Antibody Fv designs against a TrmB family transcriptional regulator from Salinigranum

The target was a TrmB family transcriptional regulator from Salinigranum.

Target sequence: MTQLAAPTTQSTTVDPLPSAIDSASAKLVYLYLDTVGPTTITELSAALDMRMLGLYSVLDTLASDGLVDSEGETYFLA

Starting Fv, numbered sequentially along its heavy (H:) and light (L:) chains: VH: EVQLVESGGGLVQPGGSLRLSCAASGFTFSNHPMSWVRQAPGKGLEWVSVIGRSGPTYYADSVKGRFTISRHNSKNTLYLQMNSLRAEDTAVYYCARGKSRMSVWGQGTTVTVSS VL: DIVMTQSPSFLSASVGDRVTITCRASQGIRFRLAWYQQKPGKAPKLLIYAAYLLASGVPSRFSGSGSGTEFTLTISSLQPEDFATYYCQQLRVSSPITFGQGTKLEIK

Modelled complex:
Amino acid sequence: MTQLAAPTTQSTTVDPLPSAIDSASAKLVYLYLDTVGPTTITELSAALDMRMLGLYSVLDTLASDGLVDSEGETYFLA
Amino acid sequence: EVQLVESGGGLVQPGGSLRLSCAASGFTFSNHPMSWVRQAPGKGLEWVSVIGRSGPTYYADSVKGRFTISRHNSKNTLYLQMNSLRAEDTAVYYCARGKSRMSVWGQGTTVTVSS
Amino acid sequence: DIVMTQSPSFLSASVGDRVTITCRASQGIRFRLAWYQQKPGKAPKLLIYAAYLLASGVPSRFSGSGSGTEFTLTISSLQPEDFATYYCQQLRVSSPITFGQGTKLEIK
């Protein structure tokens, strides 16, 4: 584990995941956005090692459930 | 052009009812959560209710049980049914597109609850 | 409910000044914060969403920062059209939406 100077904006607690999220991929994307904040599709794909088509499908499901919102190619928690 | 237009406000006695409407145009209404926000004269903004794309509804504690938010996607219309109105419900009522970011707002419709 | 407390409640500044308005949440809200501007007699206008993303059509002199419980709206060089009341708004998944009480910005 690489220890860096702690960013002053990081939270030490994680909220429970919404019960509507039922796939591991969706949970991962949701948690990433919750932790990191607004993220582009390209950054999500790279950070999570997910292919773009799969990522769009996960994000569309999260958006239809009202859990994720977007502006252009940037995604963030709704 | 993207537009929201509220209607249905007016003067009503305490205990009365009103139904507010919000007509949406210029965007795919069914793709967006929709909110009601009110502002009492000289006061700040108070969230009232939100309805999700797929229908889940949420309410402020001050209106829960008395107000009902609904939407009719084929008519591009958002509604707020207000029952058991009280003096403290007096406000300008705005409809807004969104939940985490309310990116489009109507002009507001005024509700006055007075005897 | 999550209480959003803005400071200051009133602020007076000159054209060209750098202005900072803060918003504190009673519980952590991560990045789930928006800023709105409201002029007298008008509907609110979205400025910032997701704590730091600039809404479409909003001048680049507006910026947002913060996460968790402490958030800041900054106007880098105040313009005459920026006098207004500013509200922060939070949305945490398990809580009702709440607004801060507002900050009235007056231009000298």
């Amino acid at each position: 584990m690489t220890q860096l100077a702690a960013p002053t904006t990081q939270s030490t607690t994680v909220d429970p995941l919404p019960s509507a999220i039922d796939s591991a991929s969706a949970k991962l994307v949701y948690l990433y956005l919750d932790t990191v904040g607004p993220t582009t599709i390209t950054e999500l794909s790279a950070a999570l090692d997910m292919r773009m088509l799969g990522l769009y499908s996960v994000l569309d499901t999260l958006a239809s459930d009202g859990l994720v919102d977007s502006e252009g190619e940037t995604y963030f928690l709704a | 052009e993207v537009q929201l237009v509220e209607s249905g406000g007016g003067l009503v006695q305490p205990g009365g009812s009103l139904r507010l409407s919000c007509a949406a145009s210029g965007f795919t209404f069914s793709n967006h959560p929709m909110s009601w926000v009110r502002q009492a004269p000289g006061k700040g903004l108070e969230w009232v209710s939100v309805i999700g794309r797929s229908g889940p509804t949420y309410y402020a504690d001050s209106v829960k049980g008395r107000f009902t938010i609904s939407r009719h996607n084929s008519k591009n219309t958002l509604y707020l049914q207000m029952n058991s109105l009280r003096a403290e419900d007096t406000a300008v009522y705005y409809c807004a597109r969104g939940k985490s970011r309310m990116s489009v707002w109507g002009q507001g419709t005024t509700v006055t609850v007075s005897s | 409910d999550i209480v959003m407390t803005q400071s200051p409640s009133f602020l007076s500044a000159s054209v060209g000044d750098r202005v900072t308005i803060t918003c504190r949440a009673s519980q952590g809200i991560r990045f789930r914060l928006a800023w709105y501007q409201q002029k007298p007699g008008k509907a609110p206008k979205l400025l910032i969403y997701a704590a730091y993303l600039l809404a479409s059509g909003v001048p680049s002199r507006f910026s947002g920062s913060g996460s968790g419980t402490e958030f800041t709206l900054t106007i880098s060089s105040l313009q005459p059209e920026d006098f207004a009341t500013y509200y922060c708004q939070q949305l945490r998944v398990s809580s009702p939406i709440t607004f801060g009480q507002g900050t009235k910005l007056e231009i000298k």

All structures and effects described here were computed by modelling the complex, and none was measured.

Round 1 tried H:S100A + L:R30K + L:Y49D + L:R92Y, which was predicted to be harmful, and was discarded. In the baseline, H:Ser100 met the target's Ala78, while L:Arg30 and L:Arg92 formed salt bridges to its Asp34 and Asp15. The variant could not be placed reliably. Possibly it suffered from losing the charge at L:92, or from putting an acid where L:Tyr49 had covered the target's Glu71 and Phe76.

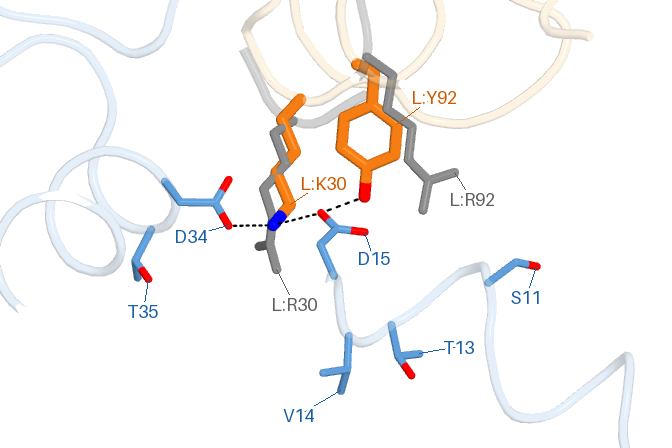
L:R30K and L:R92Y near the target's Asp15 and Asp34, with old side chains gray, new ones orange and target residues blue. In every panel, a dashed line is a polar contact in that particular model; only those that persist from model to model count as bonds in the text.

In round 2, H:P33Y + L:R32Q was predicted to boost binding and became the baseline. L:Arg32 had hydrogen-bonded to the target's Tyr30 and rested against Leu77. Glutamine kept the Leu77 contact and bonded to the Ala78 backbone instead, perhaps suiting its shorter reach. H:Tyr33 only grazed the target's Gly66. Elsewhere, H:Ser100 gained a hydrogen bond to the target's Asp69, and L:Arg92 a salt bridge to Asp34.

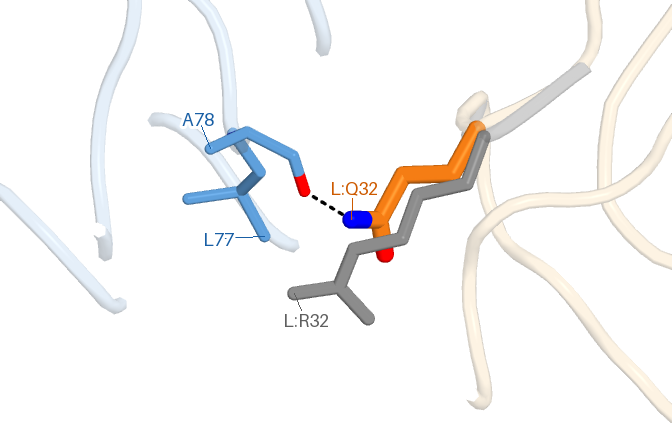
L:R32Q beside the target's Leu77 and Ala78, with the old binder laid onto the new pose.

Round 3, L:R30N + L:F31L + L:A50I + L:Y52M, was expected to be a much weaker binder and was dropped. L:Phe31 had lain along the target's Val36, Gly37 and Pro38, with L:Ala50 against Pro38 and Phe76, and L:Tyr52 also on Pro38. No dependable pose emerged. Removing both rings while enlarging the alanine may have spoiled the fit around the proline.

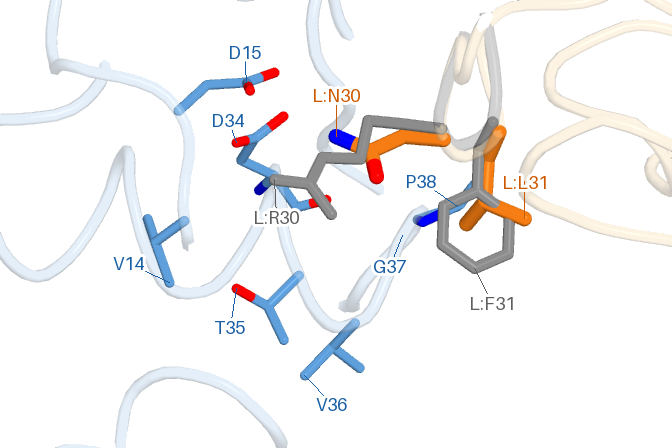
L:F31L and L:R30N near the target's Asp34 to Pro38, with the variant laid onto the earlier pose.

Round 4 paired L:R30G + L:F31M, underperformed in silico and was set aside. Its placement was uncertain. Glycine could not keep the salt bridge to the target's Asp34, and flexible methionine may have covered Val36 to Pro38 less well than a flat ring, but the two effects were not separated.

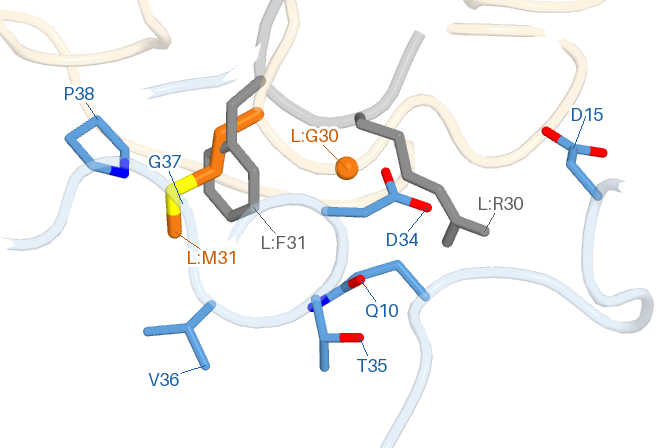
L:F31M and L:R30G near the target's Asp34, Val36, Gly37 and Pro38.

In round 5, L:F31Y + L:Y49E + L:L53R + L:R92Q was predicted to destabilize the complex severely and was rejected. The binding pose was unresolved. Charges replaced L:Tyr49 and L:Leu53, both of which had covered the target's Phe76, and glutamine could not reproduce the salt bridges of L:Arg92. Either could plausibly account for the result, leaving the added hydroxyl at L:31 unjudged.

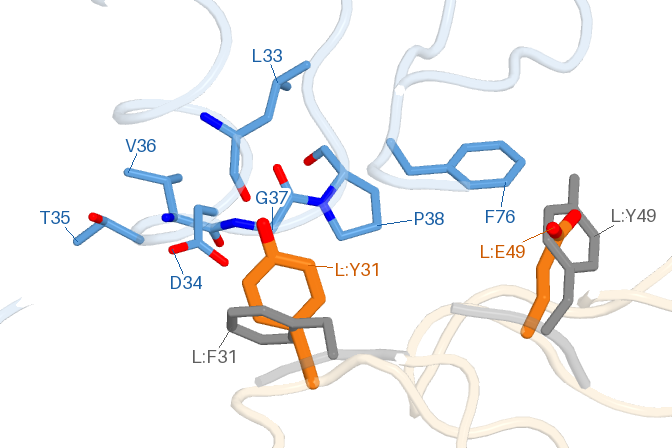
L:F31Y and L:Y49E near the target's Val36, Pro38 and Phe76, with the variant laid onto the earlier pose.

Round 6, L:R30G + L:Y49G, was predicted to diminish binding and was not kept. L:Gly30 only brushed the target's Asp34, and L:Gly49 lost the tyrosine's hold on Glu71 and Phe76. H:Ser100 also let go of the target's Asp69 and Ala78, and H:Arg101 lost its salt bridge to Asp69. The tyrosine may have helped to seat the neighbouring heavy-chain loop.

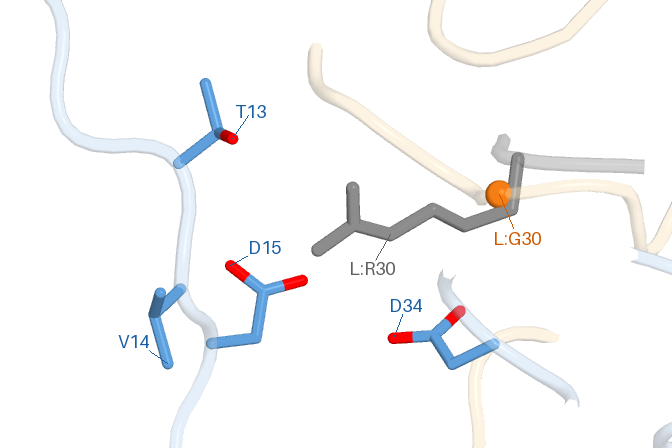
L:R30G near the target's Asp15 and Asp34.

Round 7 brought L:R30Y + L:Y52M + L:L53I, which underperformed badly in silico and was discarded. With no trustworthy pose, the cause was unclear. Tyrosine added bulk without charge beside the target's Asp34, while the other substitutions reshaped the cover over Pro38 and Phe76. Isoleucine branches nearer the backbone than leucine and may have fitted differently.

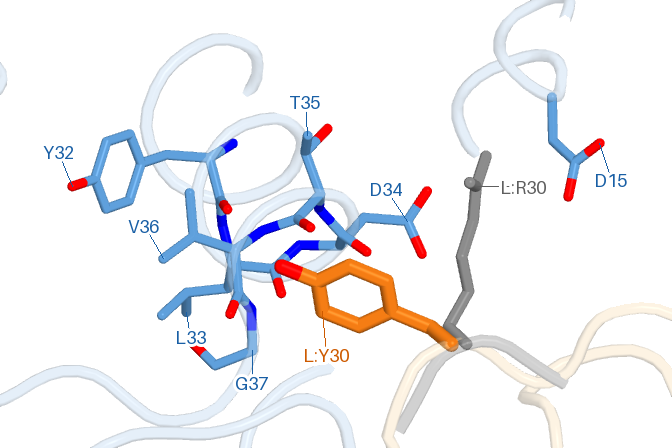
L:R30Y near the target's Asp15 and Asp34, with the variant laid onto the earlier pose.

For round 8, H:S100L + L:L53E was predicted to be very harmful, so the baseline stood. The variant found no reliable position. Leucine could not offer the serine's hydrogen bond to the target's Asp69, and glutamate put a charge where L:Leu53 had met Pro38 and Phe76. Both looked like polarity mismatches.

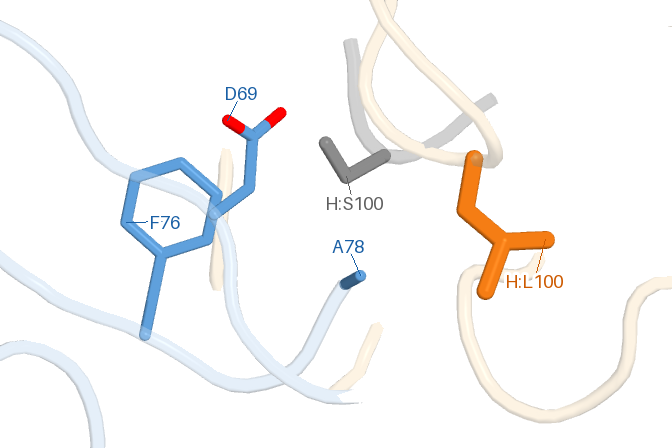
H:S100L near the target's Asp69, Phe76 and Ala78.

Round 9, L:L91F + L:V93Y, was expected to be a stronger binder and was adopted. L:Leu91 had scarcely reached the target's Ala78, whereas phenylalanine sat firmly against it, as did H:Lys99. L:Tyr93 skimmed the target's Asp15, where valine had made no lasting contact. Fuller enclosure of Ala78 may have outweighed the loss of contacts between H:Ser100 and Asp69 and between H:Arg101 and Glu71.

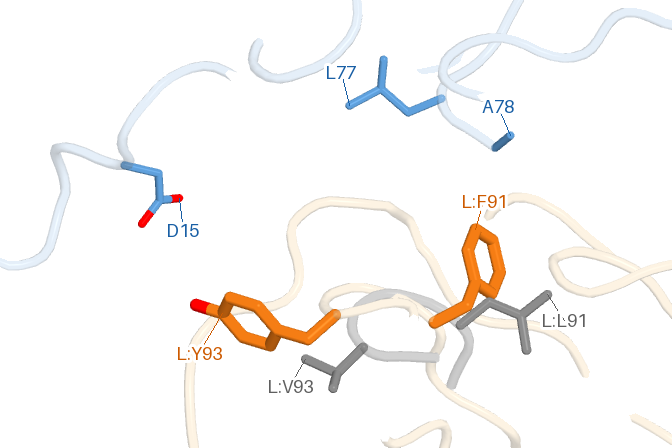
L:L91F and L:V93Y near the target's Asp15, Leu77 and Ala78.

In round 10, L:R30G + L:S95T was predicted to stabilize the complex and was carried forward. Glycine gave up the salt bridge to the target's Asp34, and position L:95 stayed off the target. L:Tyr93 settled against the target's Leu67, while H:Arg101 left Phe76. These contacts did not fully explain the gain. They did suggest that L:Arg30 was dispensable, and that the substitutions at L:31 and L:49 were the likelier problems in rounds 4 and 6, although the baseline had since changed.

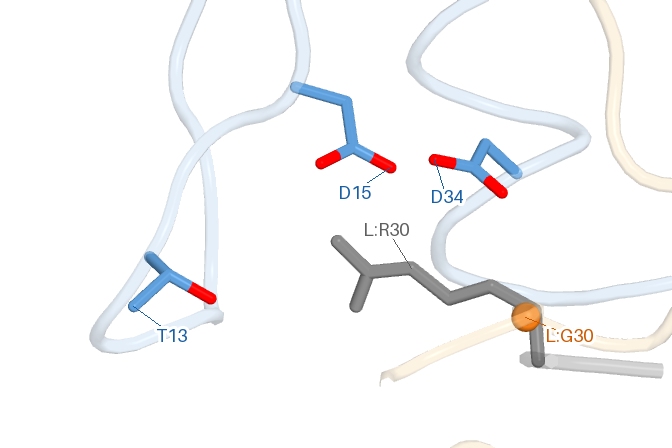
L:R30G near the target's Thr13, Asp15 and Asp34.

Round 11, H:R53K + L:L53P, was predicted to diminish binding and was dropped. H:Arg53 had hydrogen-bonded to the backbone of the target's Ala63 and Ser64, but lysine, lacking the broad guanidinium group, only grazed Ala63. L:Pro53 kept the target's Pro38 and lost Phe76. H:Lys99 lost its bond to the target's Gly66 backbone, and L:Tyr93 traded Pro18 and Leu67 for a hydrogen bond to Asp15. The return of H:Arg101 to Phe76 apparently did not compensate.

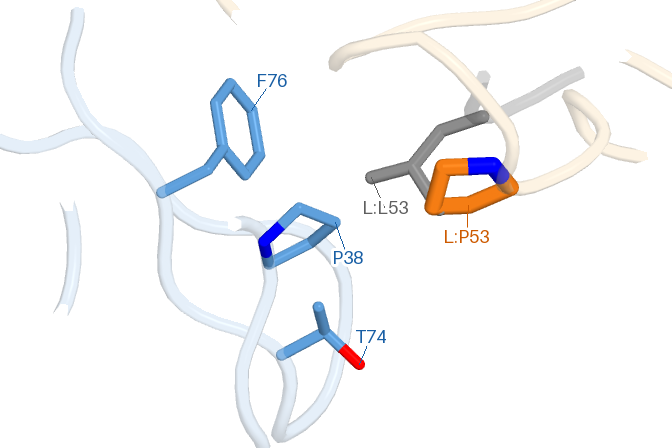
L:L53P near the target's Pro38, Thr74 and Phe76.

Round 12 combined H:N31S + H:G52N + H:Y58K + H:S103D, outperformed the baseline in silico and replaced it. None of these positions held a steady contact with the target before or after, so the contacts offered no explanation. An indirect effect on loop shape was possible.

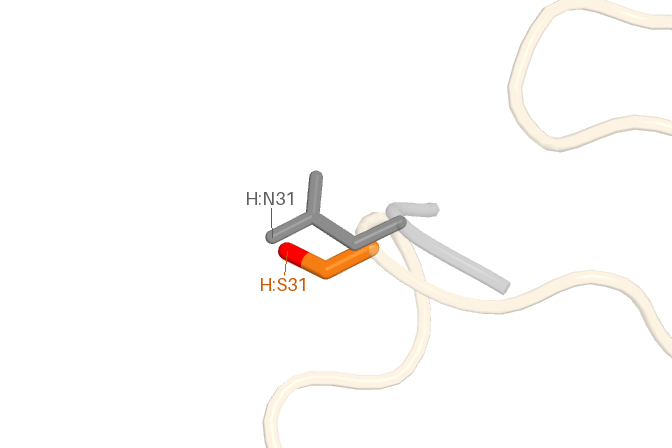
H:N31S, with no target residue close enough to be drawn.

In round 13, H:H32Y + H:S54G was predicted to be harmless, with no real gain, and was not adopted. Neither the old nor the new residues engaged the target steadily, consistent with positions outside the interface.

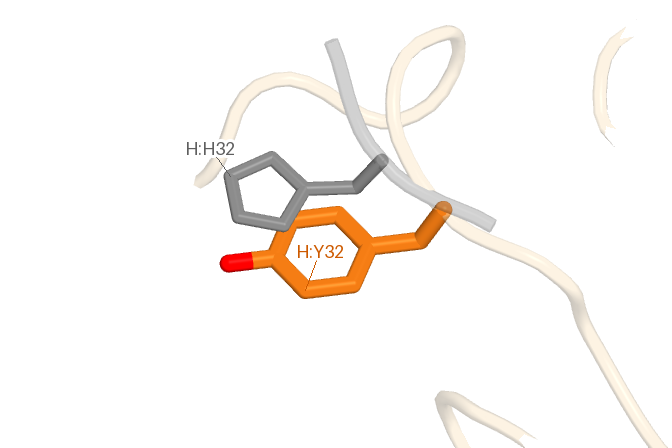
H:H32Y, with no target residue near enough to be shown.

Round 14, H:S100N + L:Y52L + L:S94G, was predicted to be helpful and became the baseline. H:Asn100 kept the contact with the target's Ala78 and restored a hydrogen bond to Asp69, plausibly because its amide reached farther than serine's hydroxyl. L:Leu52 stayed against the target's Pro38 without the tyrosine's backbone hydrogen bond, suggesting that neither the ring nor that bond was required. L:Ala50 slipped off Pro38, and position L:94 remained clear of the target.

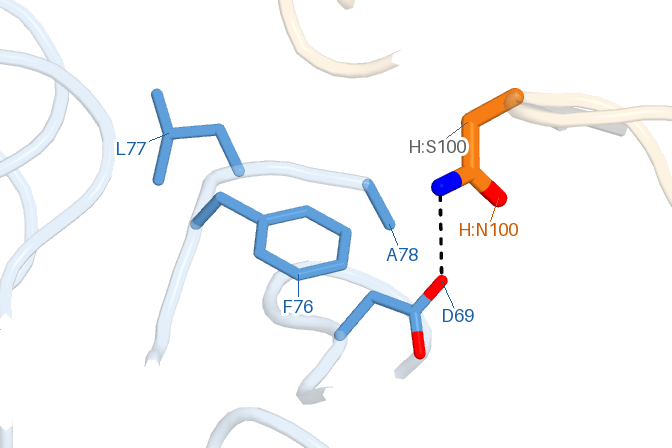
H:S100N near the target's Asp69, Phe76, Leu77 and Ala78.

In round 15, L:Y49S + L:R92K was expected to be a far weaker binder and was rejected. Serine lost the target's Glu71 and hardly reached Phe76. Lysine kept the salt bridge to Asp15 but not to Asp34, so charge alone did not reproduce the arginine. H:Asn100 lost its bond to the target's Asp69, and H:Arg101 its bond to the Ser70 backbone, echoing the disturbance of this loop in round 6. New contacts with the target's Thr74, Phe76 and Ala78 backbone seemingly fell short of making up for this.

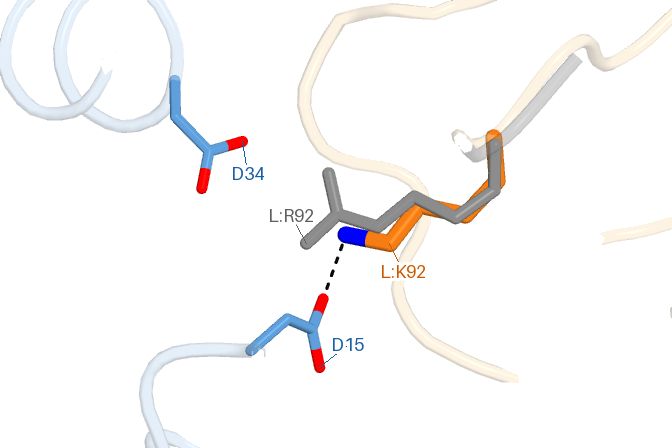
L:R92K near the target's Asp15 and Asp34.

Round 16, L:L53H + L:Y93T, was predicted to destabilize the complex markedly and was discarded. Histidine kept the target's Pro38 but lost Phe76, as proline had. Threonine exchanged the tyrosine's contacts with the target's Pro18 and Leu67 for a hydrogen bond to Tyr30, probably a poor trade for the lost nonpolar surface.

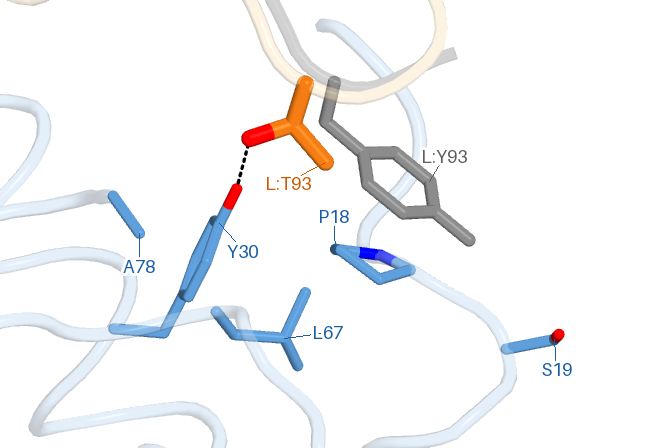
L:Y93T near the target's Pro18, Tyr30 and Leu67.

The best design was that of round 14, carrying the substitutions of rounds 2, 9, 10, 12 and 14. It was expected to be a far stronger binder than the start, and its interface was modelled with confidence.

Final Fv: VH: EVQLVESGGGLVQPGGSLRLSCAASGFTFSSHYMSWVRQAPGKGLEWVSVINRSGPTKYADSVKGRFTISRHNSKNTLYLQMNSLRAEDTAVYYCARGKNRMDVWGQGTTVTVSS VL: DIVMTQSPSFLSASVGDRVTITCRASQGIGFQLAWYQQKPGKAPKLLIYAALLLASGVPSRFSGSGSGTEFTLTISSLQPEDFATYYCQQFRYGTPITFGQGTKLEIK

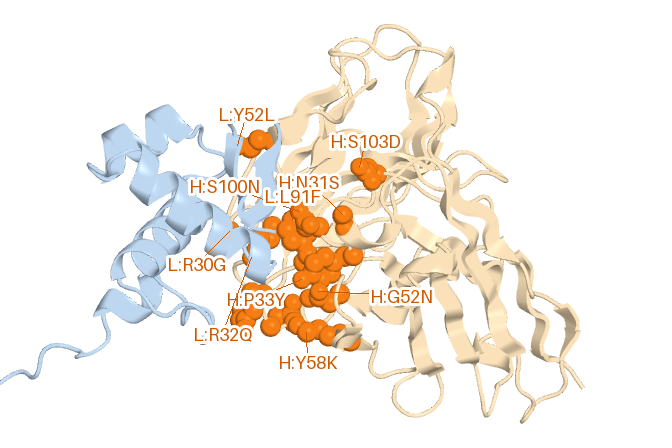
The whole final complex, with the target pale blue, the binder pale orange and side chains that differ from the start as orange spheres.

The predictions favored close nonpolar cover of the target's Val36 to Pro38 and Phe76, supplied by L:Phe31, L:Tyr49, a small L:Ala50, and leucines at L:52 and L:53. They also favored aromatic rings at L:91, against the target's Ala78, and L:93, against Pro18 and Leu67. Around these, the preferred polar partners were L:Arg92 for the target's Asp15 and Asp34, H:Arg101 for Asp69, Glu71 and the Ser70 backbone, and H:Asn100 for Asp69. H:Arg53, H:Lys99 and L:Gln32 bonded to the target's backbone at Ala63 and Ser64, Gly66, and Ala78, respectively, while L:30 needed no side chain.

The predictions disfavored small or acidic residues at L:49, every tested replacement of L:Phe31 or L:Leu53, nonpolar residues at H:100, a small residue at L:93 once tyrosine was established, and giving up arginine at H:53 or L:92, even for lysine. Since every round changed several residues, these preferences remained inferences from combinations.